# Replacements in a nanobody against Elongator complex protein 6

The target is Elongator complex protein 6 from Ascaridoidea, possibly a single domain of it: MLVEVSNVLGSFPYDVISLQSEGASSPCFLLLHFIADAINRNAILVLVTSSRSERAYRILASKAMVRLTDNIRFVSLGELFTDELDTADDTSFLNRLHEAILSKIDNQSDEAFVMFDNLSLLCDVMRDPSSLVTFLRQLQISVHAKEIHPKLILTLQSTCDVSTLVLHKSDFVLKTKPIGSGFAKDVTGQLTIIPQANQETASTTILHYHLGDRSVHIFPPGLARPNL

The starting nanobody, numbered sequentially like the target rather than by an antibody scheme, is: QVQLVESGGGLVQSGDSLRLSCTASGRTFLIGALGWYRQAPGKRRELVADILSNGITYYADSVKGRFTISRDNTKDTVYLQMNSLKPEDTAVYYCNAILEDDFAEYWGKGTQVTVSS

Predicted structure:
């Protein structure tokens, strides 16, 4: 189900990837790719969720023929935000989130993925969204202190004050946008892969994708329609 | 619209077994998972067991090895077999359905399970 996604994205050397979408919620096939990659690497992946529950991810993974293992661990922002004390102070909330994430990372793996679905919602609830940049760096430092290599996968669905800075610090930006209504028979959307300044030898790639019920097809723009 | 009806709750003693059932009706072809939640007094509602439309199951750590979720393939009914019950299992048990396309959730009214020591 995700083979074509893996063929396109490959094993990029990265520490930080940003996923940016336009219009409707981004297609989750990219998040499922990184989940599958973490499983294939036998790495821990901590998924920080807000709009999609753990159950939603289990359903989506099942449809993509990905069986979630115990390496895939969840931190729910909704559960962290259930107490009004948690929103009184950005530092206190971010410290609780930091501790919740680190509690899910043990020393049995030399890599850990931290994936945010999504960072833009977190940015919207902070009183000072710039504290998120400091938080993300502190998270990387804390995971490194465990002798574990951190990788961050950051989803950005809306522009907040720090989105430009977050995108700039990424190794790659993966952009999606719908083509037409996003429900055309032949093409669902466009995927653009944008290397950032520290990836000087790579070039921007523009692709189209089609999301079937149990399939993802990725192909160059303007190519003759694949049989659907 | 999905409707869920639970049955099988009751009062049992520690070490006993109990079987809950949940029957779904309405637009059941959209259901991505059917499962059981429980809520003890003063606690948050927690997932106990879940079964996806393709038969994959998930369990909370506290019930692994003691509880089994299963589905009747010819009906929209799921069962929770609860063995080796403990007083900590005392709660209202809720059936829950989540739709596969928009993840909308539907809840049953709940059934009380009480485990005396």
């Amino acid at each position: 189900m995700l083979v074509e996604v893996s063929n396109v994205l490959g094993s990029f050397p990265y520490d930080v990837i940003s996923l940016q979408s336009e219009g409707a919620s981004s297609p989750c096939f990219l998040l499922l790719h990184f989940i599958a990659d973490a499983i294939n690497r036998n790495a821990i992946l901590v998924l920080v969720t807000s709009s999609r529950s753990e159950r939603a991810y289990r359903i989506l993974a099942s449809k993509a023929m990905v069986r979630l293992t115990d390496n895939i661990r969840f931190v729910s922002l909704g559960e962290l935000f259930t107490d009004e004390l948690d929103t009184a102070d950005d530092t206190s909330f971010l410290n609780r989130l930091h501790e919740a994430i680190l509690s899910k990372i043990d020393n049995q793996s030399d890599e850990a993925f931290v994936m945010f679905d999504n960072l833009s919602l977190l940015c919207d609830v902070m009183r000072d969204p710039s504290s998120l940049v400091t938080f993300l760096r502190q998270l990387q430092i804390s995971v490194h202190a465990k002798e574990i290599h951190p990788k961050l996968i950051l989803t950005l669905q809306s522009t907040c004050d720090v989105s430009t800075l977050v995108l700039h610090k990424s190794d790659f930006v993966l952009k999606t946008k719908p083509i037409g209504s996003g429900f055309a028979k032949d093409v669902t959307g466009q995927l653009t892969i944008i290397p950032q300044a520290n990836q000087e030898t790579a070039s921007t790639t523009i692709l189209h994708y089609h999301l079937g019920d149990r399939s993802v097809h990725i192909f160059p723009p303007g190519l003759a329609r694949p049989n659907l | 619209q999905v409707q869920l009806v639970e049955s099988g709750g009751g009062l049992v003693q520690s070490g006993d077994s109990l079987r809950l059932s949940c029957t779904a009706s309405g637009r059941t072809f959209l259901i991505g998972a059917l499962g059981w939640y429980r809520q003890a007094p003063g606690k948050r509602r927690e997932l106990v067991a879940d079964i996806l439309s393709n038969g994959i199951t998930y369990y909370a750590d506290s019930v692994k090895g003691r509880f089994t979720i299963s589905r009747d393939n010819t009906k929209d009914t799921v069962y929770l077999q609860m063995n080796s019950l403990k007083p900590e299992d005392t709660a209202v048990y809720y059936c829950n359905a989540i739709l596969e396309d928009d993840f909308a959730e539907y809840w049953g009214k709940g059934t009380q399970v009480t485990v005396s020591s």

All structures and outcomes here are computed rather than measured, with each sequence change judged from its predicted interface.

## 1. Tyr58→Gly and Asn96→Ile

Do Tyr58→Gly in CDR2 and Asn96→Ile in CDR3 give the target a stronger partner than the starting nanobody? No, the prediction is a much weaker one.

In the parent sequence, Tyr58 rests against the target's Arg58, and Asn96 hydrogen-bonds to the target's Arg55. Glycine has no ring to pack, and isoleucine's side chain cannot form hydrogen bonds. Either loss could matter, but the replacements come together and the candidate cannot be placed reliably on the target.

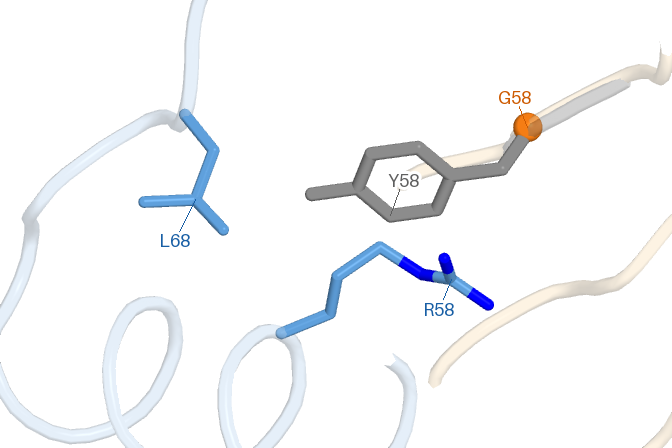
Tyr58→Gly is laid onto the earlier pose near the target's Arg58 and Leu68, with the old side chain gray, the new one orange and target residues blue. Dashes in these pictures mark polar contacts in a single prediction; only those that persist from model to model count as bonds in the text.

## 2. Tyr58→His and Asn96→Asp

Do Tyr58→His and Asn96→Asp improve binding, or are they a liability? The pair is a predicted liability.

Histidine offers the target's Arg58 a smaller ring, while aspartate keeps asparagine's shape and adds a negative charge near the target's Arg55. This closer resemblance to the original residues may be why the setback is milder than the previous one. The binding arrangement is again uncertain, and the starting design remains the parent sequence.

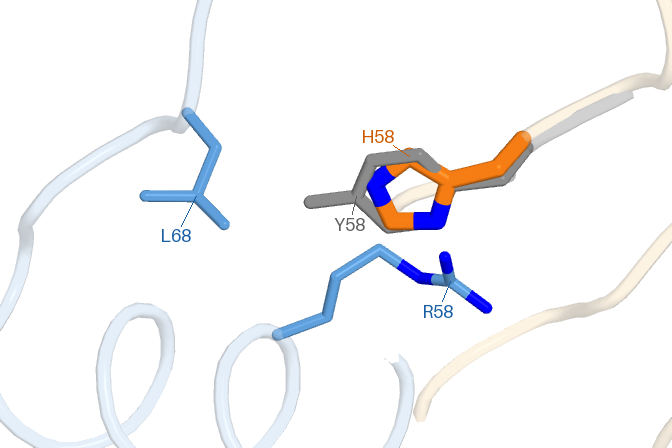
Tyr58→His is overlaid on the earlier pose beside the target's Arg58 and Leu68.

## 3. Gly32→Ala

What would you expect if Gly32→Ala were applied to the binder's CDR1? Expect much weaker binding, according to the prediction.

Gly32 only grazes Ile59, on a target helix. With one methyl group added, the candidate has no dependable pose. Space may be tight here, or the loop may need a backbone shape that glycine adopts most easily.

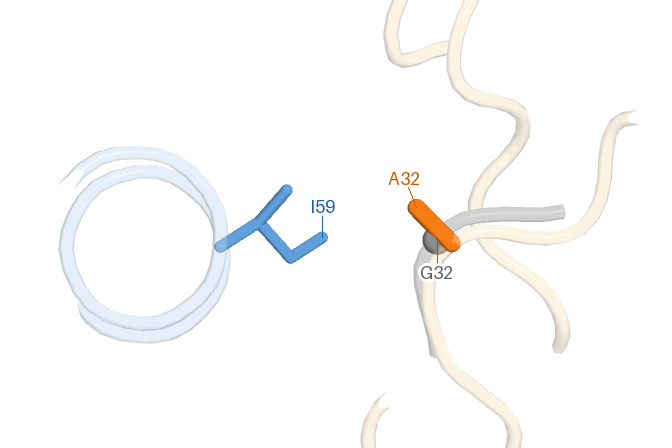
Gly32→Ala is overlaid on the earlier pose next to the target's Ile59.

## 4. Asn96→Glu

Does Asn96→Glu weaken or strengthen binding to the target? It is predicted to weaken binding sharply.

Glutamate could in principle turn the hydrogen bond with the target's Arg55 into a salt bridge, but no convincing complex emerges. The binder's Asp50 and Glu105 already pair with that arginine, so a longer side chain carrying yet another negative charge may be hard to accommodate.

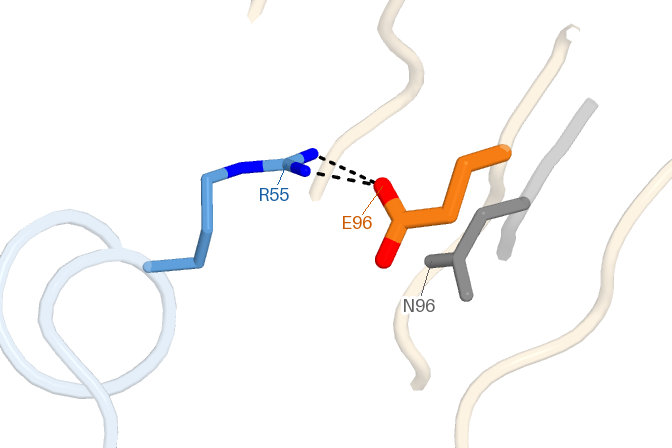
Asn96→Glu is shown with the target's Arg55.

## 5. Asn54→Asp and Thr57→Trp

Would you regret ordering Asn54→Asp with Thr57→Trp, both in CDR2? No, predicted binding improves, and this candidate becomes the parent sequence.

Asp54 keeps the hydrogen bond that asparagine makes to the target's Ser62, and its charge may suit this arginine-rich surface. Thr57 has no consistent contact, whereas Trp57 hydrogen-bonds to Arg67 in a target loop. That bond uses the binder's backbone, so it does not show that the indole ring is needed. Neither replacement can be credited alone.

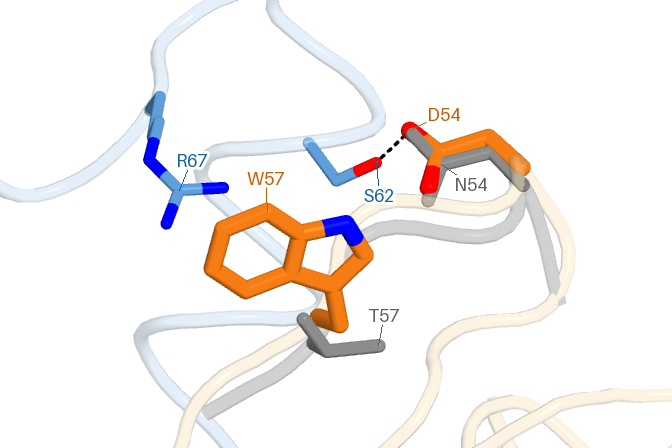
Asn54→Asp and Thr57→Trp are shown with the target's Ser62 and Arg67.

## 6. Gly32→Phe

After Gly32→Phe, how well does this binder bind? Probably far less well than the parent sequence, by the prediction.

An aromatic ring might seem a natural neighbor for the target's hydrophobic Ile59, which glycine hardly reaches. Yet, as with alanine, the candidate finds no trustworthy placement. This suggests a position that needs to stay free of a side chain.

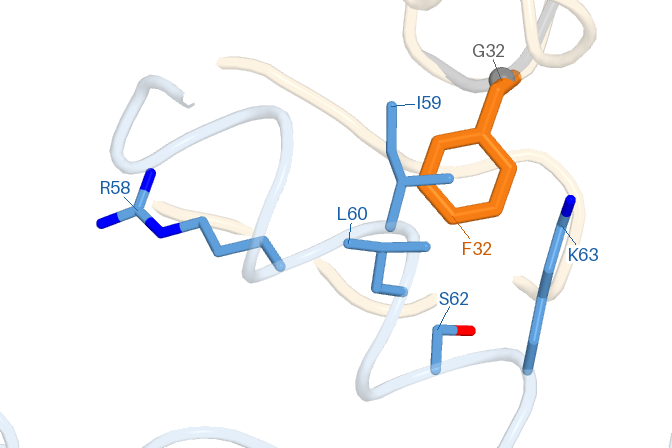
Gly32→Phe is overlaid on the earlier pose among the target's Arg58, Ile59, Leu60, Ser62 and Lys63.

## 7. Ile98→Met

Does Ile98→Met in CDR3 give the target a stronger partner than the parent sequence? Yes, a stronger one is predicted, and Met98 is carried forward.

Both side chains lie against the target's Arg55 and Ile59. Methionine is also hydrophobic, but it is unbranched and more flexible, so it may settle better between them. Nearby, the binder's Asn96 gains a hydrogen bond from its backbone to Arg55, consistent with a slightly closer fit of the loop.

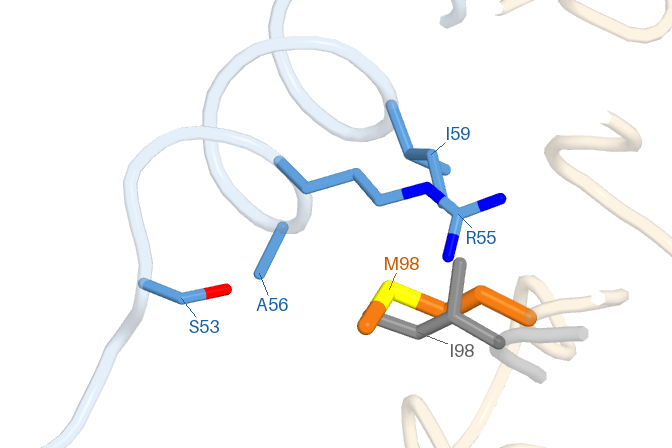
Ile98→Met is shown with the target's Ser53, Arg55, Ala56 and Ile59.

## 8. Leu99→Gly

Does Leu99→Gly improve binding, or is it a liability? Neither; it is predicted to be about neutral.

This CDR3 position only brushes the target's Ile59 with either residue, so the leucine side chain seems to contribute little. The binder's Asp101 gains a salt bridge to the target's Lys63, without a clear net benefit. The parent sequence keeps Leu99.

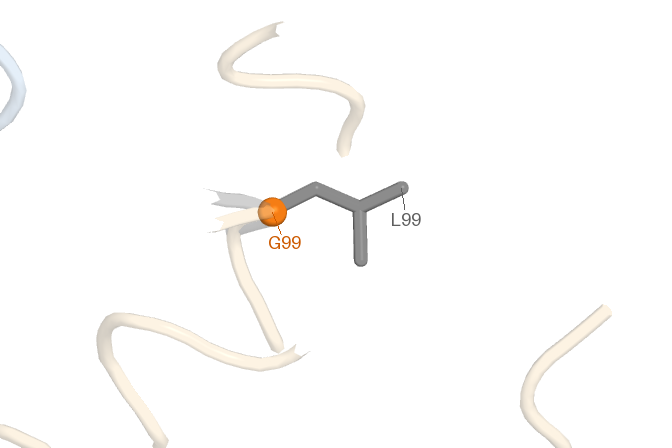
Leu99→Gly is shown with no target residue close enough to be drawn.

## 9. Tyr58→Gly

What would you expect from Tyr58→Gly on its own? Expect a large drop in predicted binding.

In the current parent sequence, Tyr58 both lies against the target's Arg58 and hydrogen-bonds to the backbone of the target's Leu68. Glycine keeps neither contact, and the binder's Asn96 also loses its backbone bond to the target's Arg55. This candidate isolates the tyrosine's importance, which probably comes from combining a broad ring with a polar tip.

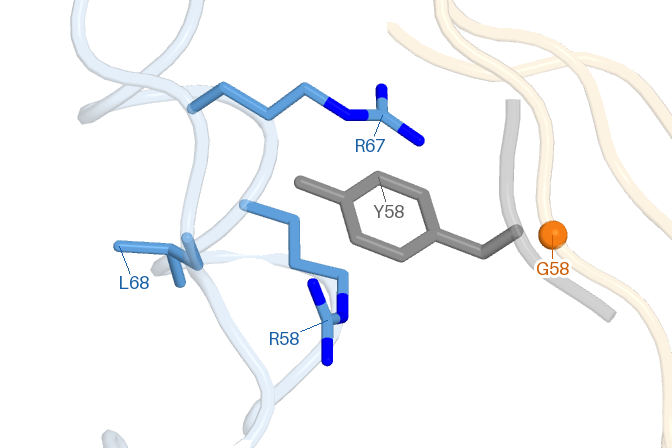
Tyr58→Gly is shown with the target's Arg58, Arg67 and Leu68.

## 10. Gly32→Ala and Met98→Ile

Do Gly32→Ala and Met98→Ile together weaken or strengthen binding? They weaken it greatly in the prediction.

The parent sequence has Gly32 at the edge of the target's Ile59 and Met98 against both Ile59 and Arg55. The candidate's pose is too uncertain to trace new contacts. Earlier comparisons disfavor both Ala32 and Ile98 individually, so each may contribute.

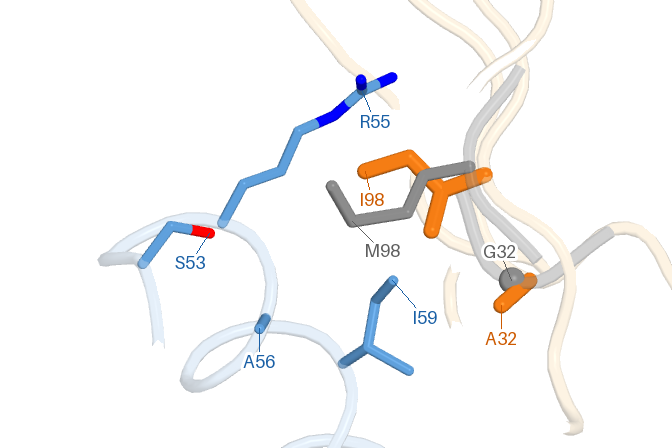
Met98→Ile and Gly32→Ala are overlaid on the earlier pose with the target's Ser53, Arg55, Ala56 and Ile59.

## 11. Ile56→Phe and Asn96→Gln

Would you regret ordering Ile56→Phe in CDR2 with Asn96→Gln? Probably; predicted binding gets much worse.

Phe56 leans on the target's Arg67 as isoleucine does, and Gln96 retains both hydrogen bonds to the target's Arg55. Around that arginine, however, the binder's Glu105 loses its salt bridge while Asp50 gains a packing contact. Glutamine's extra length may disturb this network, although the contacts do not fully explain so large a drop, and Phe56 could share the blame.

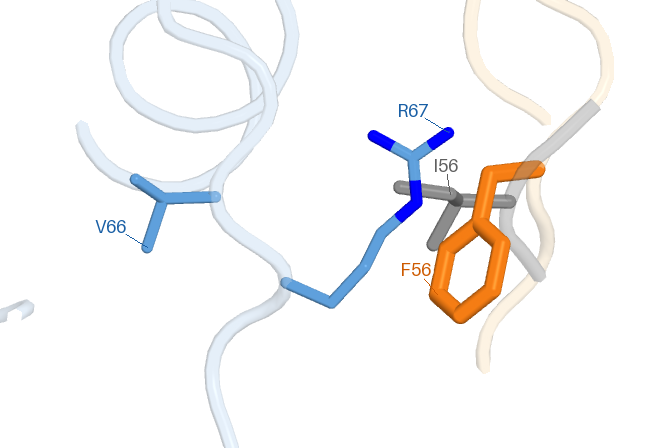
Ile56→Phe is shown with the target's Val66 and Arg67.

## 12. Gly32→Arg

After Gly32→Arg, how well does this binder bind? It is expected to bind far less well than before.

Arg32 makes fuller contact with the target's Ile59 but brings a positive charge close to the target's Arg214. The binder's framework Tyr37 loses its hydrogen bond to the target's Arg55, and the binder's Leu52 comes off the target's Arg58. Extra packing by the binder's Asp50 and Tyr58 does not compensate. Repulsion may add to the cost, but uncharged alanine and phenylalanine also fare badly, pointing to a need for glycine itself.

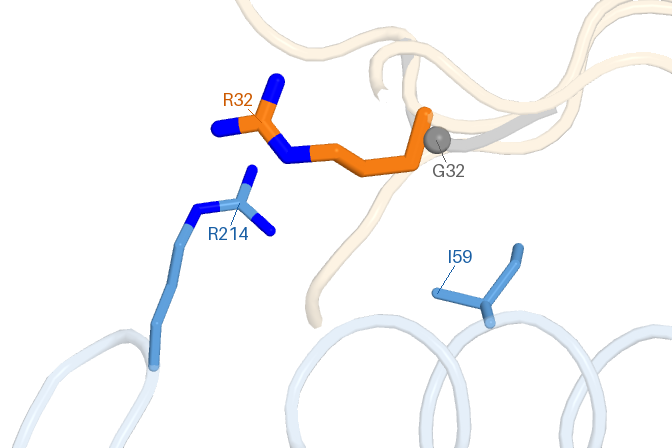
Gly32→Arg is shown with the target's Ile59 and Arg214.

## 13. Gly32→Ala and Tyr58→Asp

Do Gly32→Ala and Tyr58→Asp give the target a stronger partner? No, the modelled partner is much weaker.

Ala32 sits more firmly against the target's Ile59, but Asp58 scarcely reaches the target's Arg58, forms no salt bridge with it and lacks tyrosine's bond to the target's Leu68. Although the binder's Asp50 gains packing on the target's Arg55, the bonds to that arginine from Tyr37 and the Asn96 backbone disappear. The binder's Glu100 also stops packing against the target's Lys63. Both positions are sensitive, so the loss cannot be assigned to one.

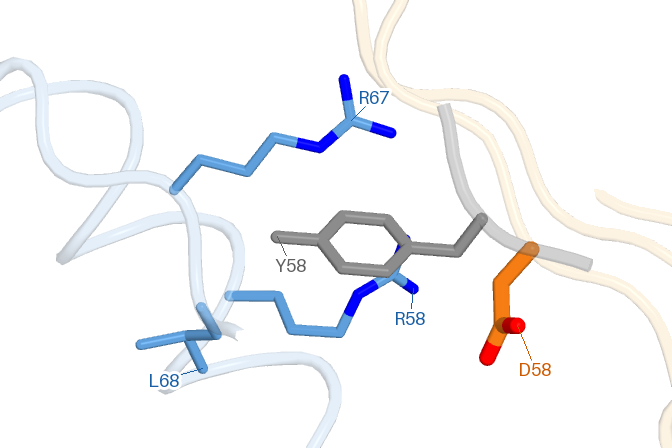
Tyr58→Asp is shown with the target's Arg58, Arg67 and Leu68.

## 14. Asn96→Trp

Does Asn96→Trp improve binding, or is it a liability? It is a severe liability in the prediction.

Tryptophan gives up both hydrogen bonds to the target's Arg55 and lies against the target's Ile59 instead. The binder shifts, and its Ala33, Tyr37 and Leu52 lose their respective contacts with the target's Ile59, Arg55 and Arg58. New contacts appear, including a salt bridge from the binder's Arg44 to the target's Glu79, but they do not make up the difference. The ring is probably too bulky for the original arrangement.

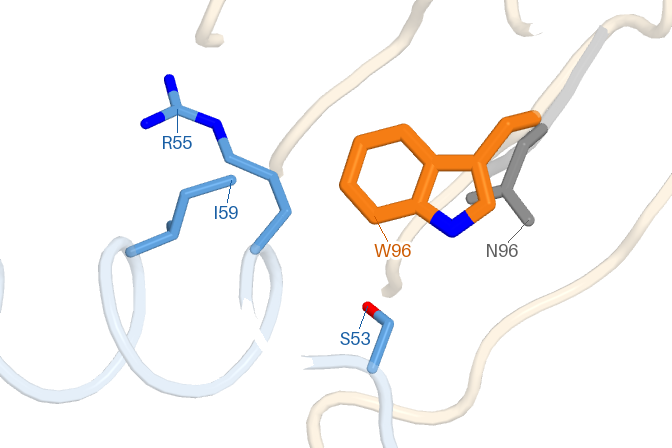
Asn96→Trp is shown with the target's Ser53, Arg55 and Ile59, with the old binder laid onto the new pose.

## 15. Gly35→Asn and Phe103→Tyr

What would you expect from Gly35→Asn in CDR1 with Phe103→Tyr in CDR3? Expect far weaker predicted binding.

Gly35 lies just within reach of the target's Arg55, while Phe103 covers a hydrophobic patch formed by the target's Ala56, Ile59 and Leu60. Asparagine might crowd the arginine, and tyrosine's hydroxyl might suit the patch poorly. With two replacements and no reliable pose, the cause remains open.

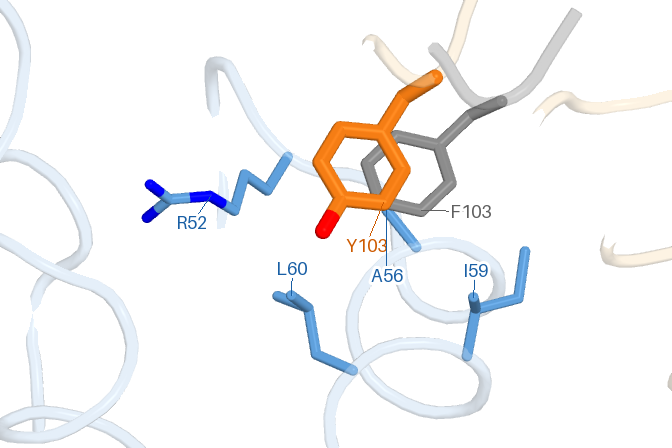
Phe103→Tyr is shown with the target's Arg52, Ala56, Ile59 and Leu60.

## The best design and what the target wants

Candidate 7, carrying Asn54→Asp, Thr57→Trp and Ile98→Met, is the best overall. It is predicted to bind far better than the starting nanobody, with moderate confidence in its interface.

Its sequence is: QVQLVESGGGLVQSGDSLRLSCTASGRTFLIGALGWYRQAPGKRRELVADILSDGIWYYADSVKGRFTISRDNTKDTVYLQMNSLKPEDTAVYYCNAMLEDDFAEYWGKGTQVTVSS

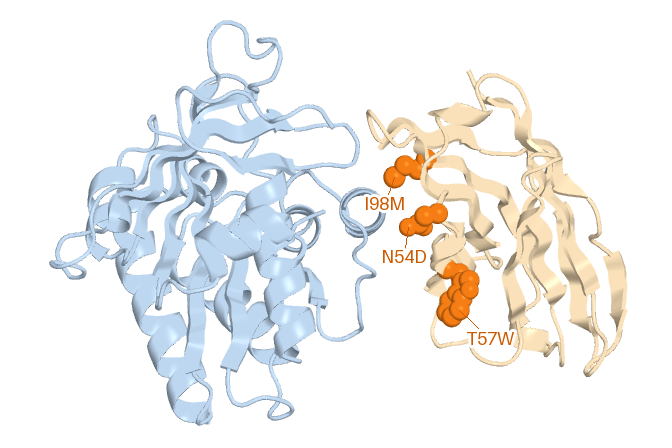
The final complex shows the target in pale blue, the binder in pale orange and the side chains that differ from the start as orange spheres.

The predictions favor a polar network around the target's Arg55, with salt bridges from the binder's Asp50 and Glu105 and hydrogen bonds from Tyr37 and Asn96. Every candidate that replaces Asn96 fares worse, suggesting a need for a short, neutral amide. Beside this network, the target's Ile59 is covered by the binder's hydrophobic Ala33, Met98 and Phe103, with methionine preferred to isoleucine at 98.

In CDR2, the predictions favor keeping Tyr58, which joins Leu52 against the target's Arg58 and bonds to the target's Leu68 backbone. Asp54 and Trp57 are supported only as a pair, and Trp57's backbone bond is not among the final design's steady contacts. The binder's Ile56 rests on the target's Arg67, and Glu100 engages the target's Lys63 and Arg214 despite the like charge of nearby Asp213. Several of these residues, including the salt-bridging ones, are never replaced, so their roles rest on modelled contacts alone.

The changes to avoid, on these predictions, are adding a side chain at binder position 32, removing the tyrosine at 58, and putting bulk or charge at 96. Light contact is no guide to freedom, since Leu99 tolerates glycine while Gly32 tolerates none of the replacements tried.